# Side-chain changes in a minibinder against a DsbD N-terminal domain protein

A surface made largely of loops and strands poses an awkward chemical problem. Nonpolar side chains lie beside acidic groups and exposed backbone, so a binder must cover the former without stranding the latter away from water. The target here was such a site on a thiol:disulfide interchange protein DsbD N-terminal domain-containing protein from Bacteroidota.

Target sequence: MKHIFALTIAATMAFVSVRAQDPVQWQYTARKVDAVTWEIHLTATIQAGWHVYAQHQPKDAIASPTAIHFASNPLVKLEGAIKEIGQLQHEKIEALDITQLQYENQVDFVQRVKVKTAGNAAVKTNITGQVNFQTCTETSCLPPETKSFSVKLQ

Starting 69-residue binder: FDEEFFFEFVDDAEDEEFREYARERLREIFKKLKKRGGGKFSKEEIERHLRKLLMQLRYEFLWERRKRR

Structure prediction before any mutation:
């Protein structure tokens, strides 16, 4: 009886530890599209019950938008805006007459880049930068976080 | 809705600089609440949403203060 109780407590502690971890996990990848064009993917996998915010918010929103900044790299040119691939949610807070834009489960932030390679087809470089984001539940938020990323073009 | 009572009870031991920041950032929401009143929403429901927004603003405020240092 006492030994079974101790084992049960240990299992419960392990479960609690997993739940106390970061509710958003990021993956950073590069996908080649053609000879000079790559897609940089910043993929957020979001724990159930949590959400992250879209890059663009209505003017009345208080939500901390996700911000992605690429470090200057003389070997590449950023092409176009960062696209969001995921199920965008319009959180309407009718009591306050505001709308905030967010994602649950998964969202992929995608930046196209072109390699500057006039006559050099095998450019190897790292695409680096930072993502600023905040994760919240319906009732609470974690502090905003900044994660640095580095993705090799190869 | 009474914004003075909201800040007095929700954030009574806090930095006056933060309260000023939060008032500015929530100003348009407070204007809407003054004109509309609660409508079909209870004070408790309105305050619950405002408390979450205040939490978000507190983190934003602390983040901005760190950048100035």
């Amino acid at each position: 009886m006492k030994h079974i109780f101790a084992l049960t407590i240990a299992a419960t502690m392990a479960f609690v530890s997993v739940r106390a971890q970061d509710p958003v996990q990021w993956q950073y990848t590069a996908r080649k599209v053609d000879a000079v064009t790559w897609e940089i993917h910043l993929t957020a996998t979001i724990q159930a019950g949590w959400h992250v915010y879209a890059q663009h918010q209505p003017k009345d929103a208080i939500a901390s938008p996700t911000a992605i900044h690429f470090a200057s790299n003389p070997l590449v040119k950023l092409e176009g805006a960062i696209k969001e691939i995921g199920q965008l949610q319009h959180e309407k807070i009718e009591a306050l007459d505001i709308t905030q834009l967010q994602y649950e489960n998964q969202v992929d932030f995608v930046q196209r880049v072109k390699v500057k390679t006039a006559g050099n087809a095998a450019v190897k470089t790292n695409i680096t930068g930072q993502v600023n984001f905040q994760t919240c539940t319906e009732t609470s938020c974690l502090p905003p976080e900044t994660k640095s990323f580095s993705v090799k073009l190869q | 809705f009474d914004e003075e009572f909201f800040f007095e009870f929700v954030d009574d031991a806090e930095d006056e600089e933060f309260r000023e920041y939060a008032r500015e950032r929530l100003r348009e929401i407070f204007k809407k609440l003054k004109k509309r009143g609660g409508g079909k929403f209870s004070k408790e429901e309105i305050e619950r949403h405002l408390r979450k927004l205040l939490m978000q603003l507190r983190y934003e405020f602390l983040w901005e203060r760190r950048k100035r240092r």

All structures and outcomes were computed, not measured, with binding judged from a model's assessment of each predicted interface. Each round was built on, and compared with, the best design so far. Changed residues belong to the binder, and the residues they touched belong to the target.

## The binder's second and third helices and their connecting loop

Round 1 made the changes K32->L + K40->F + F41->I + K52->R. In helix 2, K32 had formed salt bridges with target D60 and D97. In the loop, K40 had grazed E94 and F41 had rested on E94 and A95, while K52 in helix 3 had hydrogen-bonded to the T137 and E138 backbone. The set was predicted to impair binding severely. No reliable complex emerged, but leucine cannot pair with acids, which may have contributed.

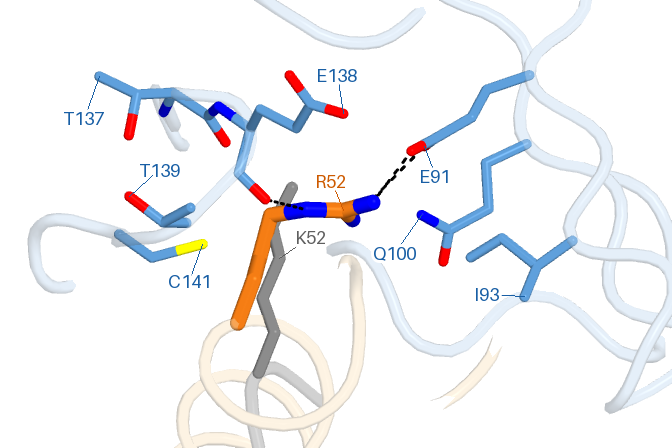
K52->R near target E91, T137 and E138, with the old side chain gray, the new one orange and target residues blue. Dashes in these pictures mark polar contacts in a single prediction; the text goes by what most predictions agree on, which may be fewer bonds.

Round 2 tried I46->D + L53->V + L57->V + Y59->L, all in helix 3. I46 had skirted target A95 and L96, both leucines had contacted I62, and Y59 had covered C141 through P144. This was a far poorer predicted binder, with no dependable pose. Shorter side chains and a new charge plausibly suited the nonpolar patch badly.

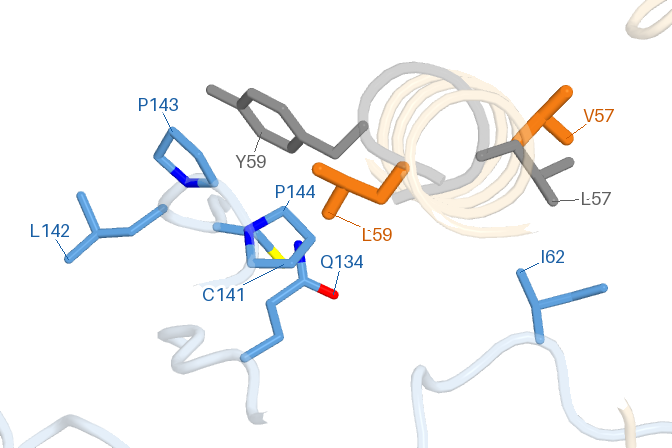
Y59->L and L57->V, overlaid on the earlier pose, near target I62 and C141 through P144.

Round 3 combined I46->R + L50->N + L53->H + Y59->F. Binder L50 had leaned on target L96, and L53 on both I62 and L96. Predicted binding fell sharply. The placement was uncertain, though polar groups facing those hydrocarbon side chains were a likely liability.

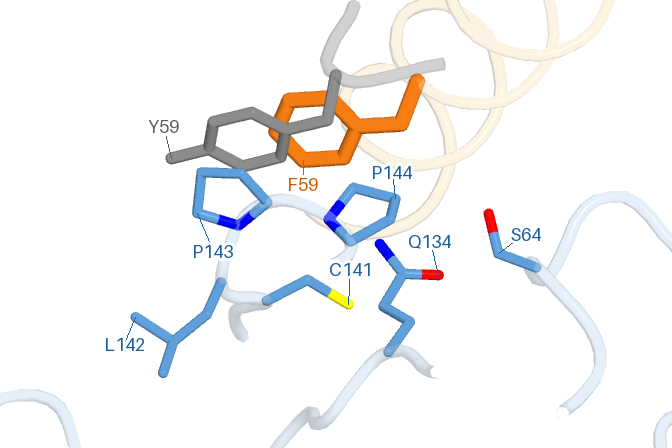
Y59->F beside target C141, L142, P143 and P144.

Round 4 introduced L26->F + F41->Y + I46->T + L50->A, where L26 in helix 2 had touched target I62 and the others had bordered E94 through L96. The variant was a poorer predicted binder. F26 and Y41 kept the old contacts and T46 met A95, but A50 fell short of the target. Binder I29 and H49 also left L96, suggesting that thinner coverage there was costly.

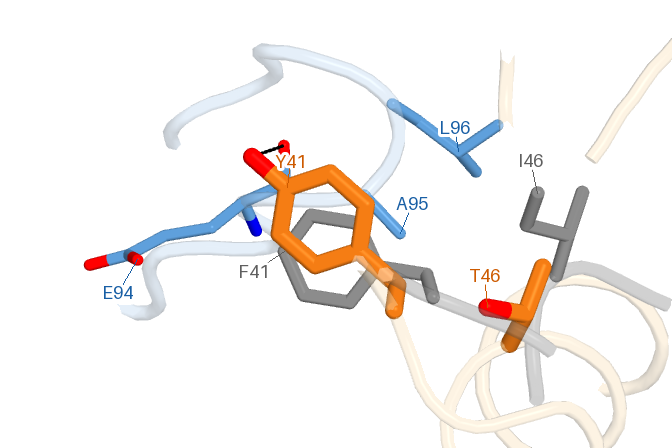
F41->Y and I46->T beside target E94, A95 and L96.

Round 5 tested F41->I + L50->M + L53->M + Q56->T. Alongside the other three nonpolar contacts, Q56 had hydrogen-bonded to target Y53 and lain against C136 and C141. These changes were predicted to impair binding greatly. M53 added a contact with I98, but I41 lost E94, M50 only brushed L96, and T56 traded its partners for I62. The scattered losses apparently outweighed the gains.

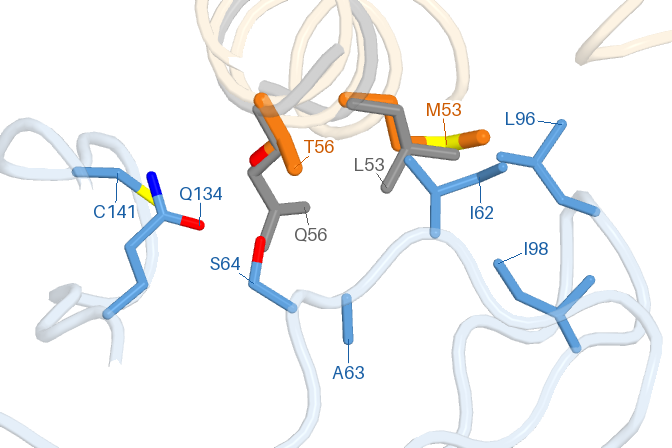
Q56->T and L53->M among target I62, L96, I98 and C141.

Round 6 comprised L26->I + L33->M + F41->E + L53->V. L26 and L53 had shared target I62, L33 had lightly touched A95 and L96, and F41 had adjoined E94. A much poorer predicted binder resulted, without a trustworthy pose. Repulsion between binder E41 and target E94 was one possible cause.

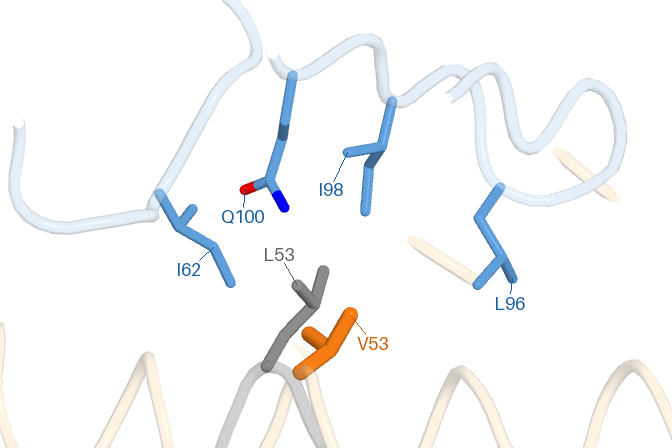
L53->V near target I62, L96 and I98.

## The acidic rim and the cysteine-bearing segment

Round 7 brought together K32->R + K52->R + Q56->I + W63->Y. The lysines had engaged target D60 and D97 and the T137 and E138 backbone, Q56 had bonded to Y53, and W63 had skimmed N132 and T146. The combination was predicted to improve binding and became the best design so far. R32 kept its salt bridges and added a hydrogen bond to the L96 backbone, R52 paired with E91, and I56 nestled against I62, A63 and C141. Y63 made no lasting contact. Arginine's reach and isoleucine's nonpolar surface may both have helped, although neither was tested alone.

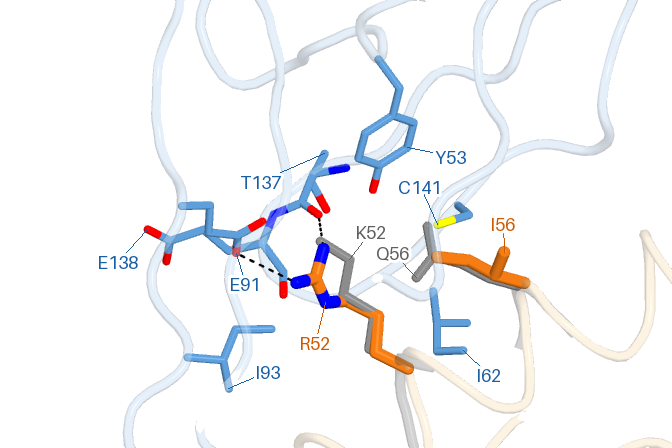
K52->R and Q56->I near target I62, E91, E138 and C141.

Round 8 applied L33->Y + R36->D + R52->H + L57->W. R36 had hydrogen-bonded to the target A95 backbone, R52 had paired with E91, and the leucines had bordered L96 and I62, respectively. Binding was predicted to be heavily impaired. No credible pose was found, perhaps because two positive charges were removed and an acid added opposite an acidic surface.

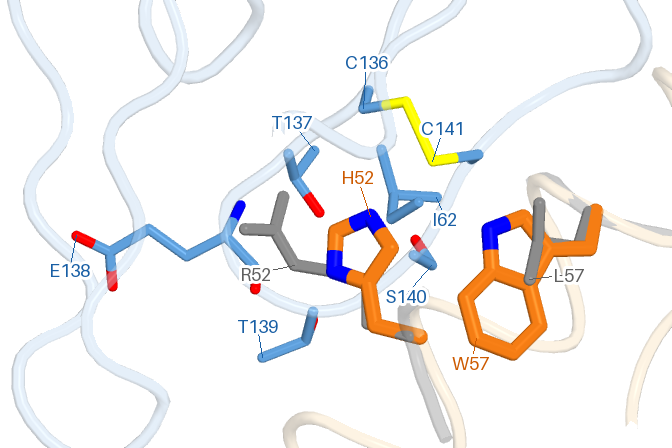
R52->H and L57->W, overlaid on the earlier pose, near target I62, T137 and E138.

In round 9, L26->K + R32->Y + L50->M + E60->R replaced contacts with target I62, the D60 and D97 pair, L96 and, marginally, A63. The result was a far poorer predicted binder. Its pose was unresolved, but tyrosine could not have preserved R32's salt bridges, and lysine was an unlikely partner for I62.

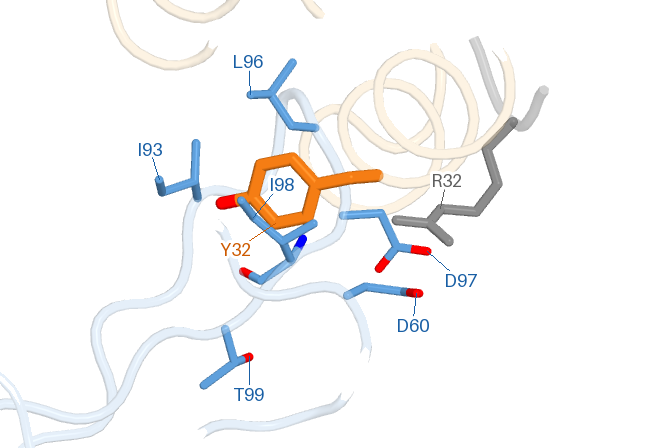
R32->Y, overlaid on the earlier pose, near target D60, L96 and D97.

Round 10 made R52->N + L53->V + L57->F + Y59->F. R52 had bridged target E91 and E138, the leucines had flanked I62, and Y59 had covered L142 through P144. This set was predicted to impair binding substantially. F57 kept I62, but N52 lost E91, V53 lost L96 and F59 lost P144. Shorter side chains probably failed to span the site.

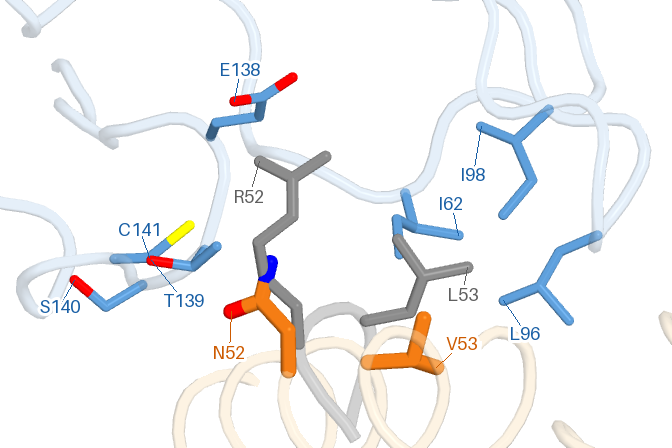
R52->N and L53->V near target I62, L96, E138 and T139.

## The target's short helix and the patch around its I62

Round 11 tried R25->Y + L26->Q + R36->F + K40->H. R25 had grazed target A61 and I62, L26 had met I62, R36 had bonded to the A95 backbone, and K40 had just reached E94. Predicted binding dropped steeply, and no convincing complex formed. Lost positive charge and a polar group facing I62 were both candidate causes.

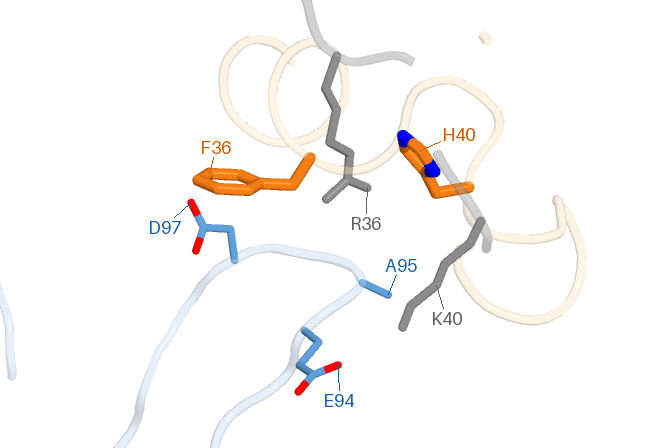
R36->F and K40->H, overlaid on the earlier pose, near target E94, A95 and D97.

Round 12 combined L26->A + L33->P + R36->Y + F41->Y. L26 had contacted target I62, and the rest had lined the short helix from E94 to L96. The variant was a much poorer predicted binder. Y41 held its place, but A26 hardly reached I62, P33 and Y36 disengaged, and binder H49 and L53 left L96. Proline may also have distorted helix 2.

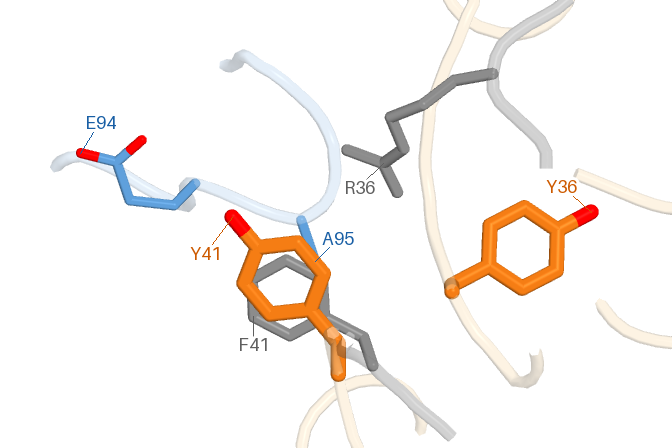
F41->Y and R36->Y beside target E94 and A95.

Round 13 tested F41->Y + L50->T + R52->Y + E60->I, whose original residues had touched target E94 and A95, L96, E91 and, faintly, A63, respectively. The changes were predicted to impair binding. I60 settled broadly against I62 through S64, Q134 and P144. However, Y52 offered E91 only a neutral hydrogen bond and T50 nearly lost L96, which probably cost more.

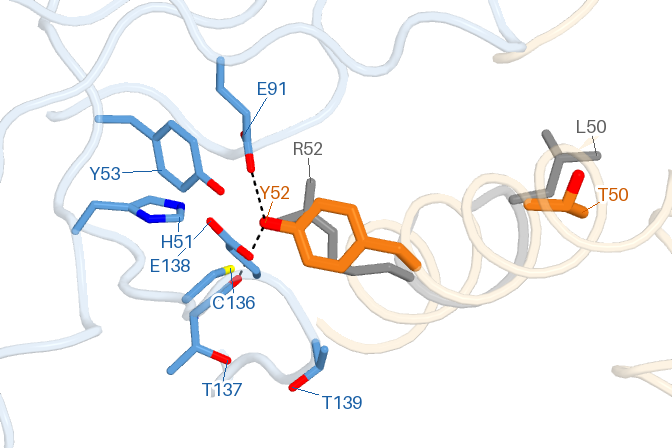
R52->Y and L50->T, with target E91, T137 and E138 drawn.

## The third helix and its neighbors

Round 14 introduced R25->K + E28->A + L50->V + I56->Q. R25 and E28 had hovered near target D60 through I62, L50 had met L96, and I56 had contacted I62, A63 and C141. This gave a poorer predicted binder. V50 kept L96 and A28 met D60, but Q56 retained only C141 and did not recover its bond to target Y53. That fitted a preference for a sizeable nonpolar residue at binder position 56.

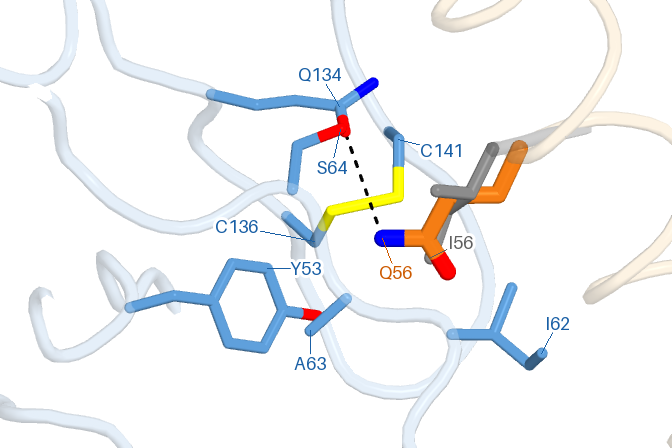
I56->Q among target Y53, I62, A63 and C141.

Round 15 comprised E28->R + R36->K + H49->G + L53->V. E28 had brushed target D60, R36 had bonded to the A95 backbone, H49 had lain on I93 and L96, and L53 on I62 and L96. Binding was predicted to be impaired. R28 found no steady partner, K36 switched to D97, and G49 scarcely touched the target. V53 kept both partners, but binder L26 left I62 and I56 left C141, suggesting looser packing overall.

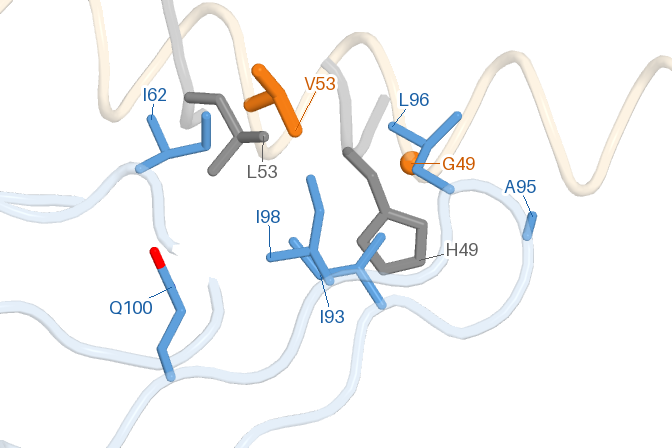
L53->V and H49->G near target I62, I93 and L96.

Round 16 applied L26->K + R32->P + I46->F + I56->K. L26 and I56 had shared target I62, R32 had paired with D60 and D97, and I46 had skirted A95 and L96. It produced a far poorer predicted binder with no reliable pose. Charges facing I62 and a proline within helix 2 were both plausible faults.

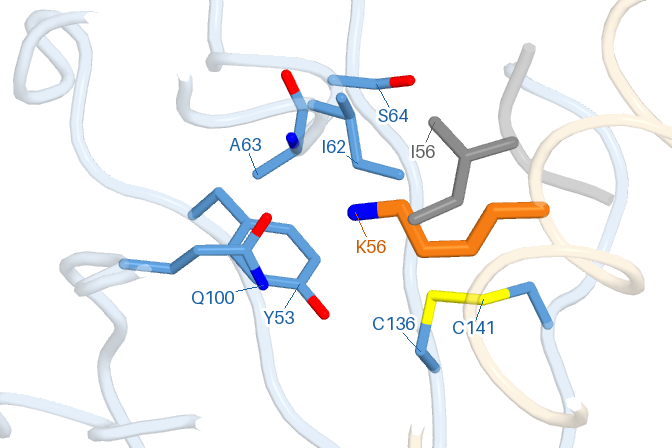
I56->K near target Y53, I62, A63 and C141.

Round 17 made F41->Y + H49->G + Y59->G + E60->Q. F41 had rested on target E94 and A95, H49 on I93 and L96, and Y59 on L142 through P144, while E60 had only grazed A63. The variant was a better predicted binder and became the best design so far. Y41 kept its contacts and both glycines made little contact, while Q60 hydrogen-bonded to S64, Q134 and the I62 backbone and touched P144. Binder R52 and L53 gained I93, although R32 lost its salt bridge to D97. Removing bulk may have let helix 3 settle closer, where an amide could both donate and accept hydrogen bonds, but no change was isolated.

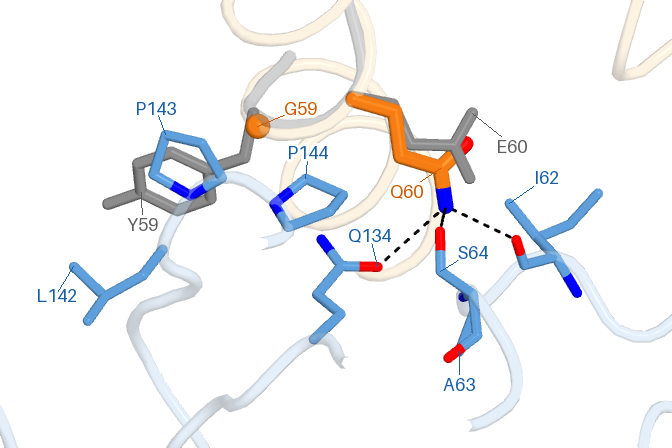
Y59->G and E60->Q, with the old binder overlaid on the new pose, near target I62, S64, Q134 and P144.

Round 18 tried E28->V + Y41->V + E45->A + I56->L. The glutamates had lightly touched target D60 and A95, respectively, Y41 had covered E94 and A95, and I56 had met I62, A63 and C141. Predicted binding was essentially unchanged, and the changes were not kept. L56 added target Y53 and C136, whereas V41 lost E94 and binder L26 left I62, so gains and losses may have cancelled.

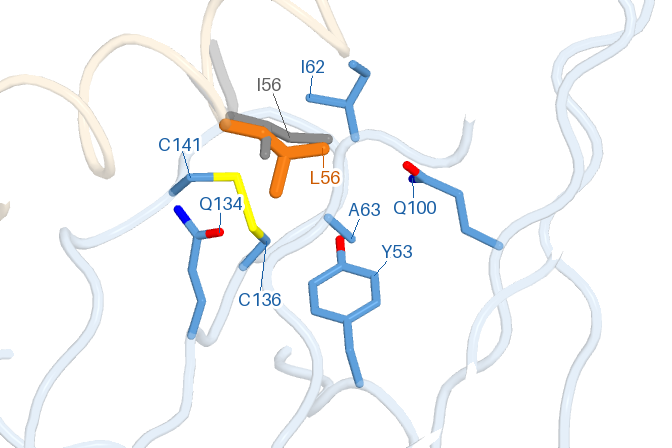
I56->L among target Y53, I62, C136 and C141.

## The interface as a whole

The best design overall came from round 17 and retained the changes of round 7. It was a better predicted binder than the start, with a confidently modelled interface.

Final binder: FDEEFFFEFVDDAEDEEFREYARERLREIFKRLKKRGGGKYSKEEIERGLRRLLMILRGQFLYERRKRR

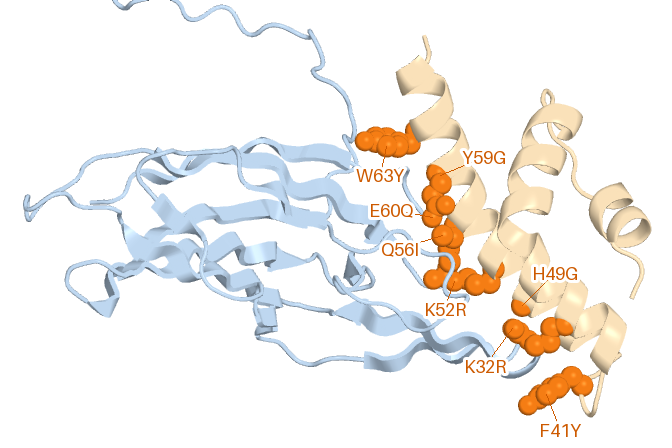
The final complex, with the target pale blue, the binder pale orange and side chains that differ from the start as orange spheres.

Because changes always came in groups, preferences at single positions remained inferences. The predictions favored a nonpolar center, with binder L26, I29, L50, L53 and L57 covering target I62, I93, L96 and I98. Every variant that replaced L26, L50 or L53 fared worse. Binder position 56 suited isoleucine or leucine, reaching both target I62 and C141, with M55 alongside on T139 through C141.

Around that center, the predictions favored long hydrogen-bond donors: binder R32 at target D60, R36 at the A95 backbone, R52 at E91, and Q60 at S64 and Q134. Binder Y63 ended up bonded to target N132 and T146. Bulk appeared dispensable at binder positions 49 and 59, and position 41 did not seem to need an aromatic ring. The predictions argued against shortening the central leucines, placing charged or polar groups against the nonpolar patch, removing positive charge opposite the acidic rim, and putting proline in helix 2.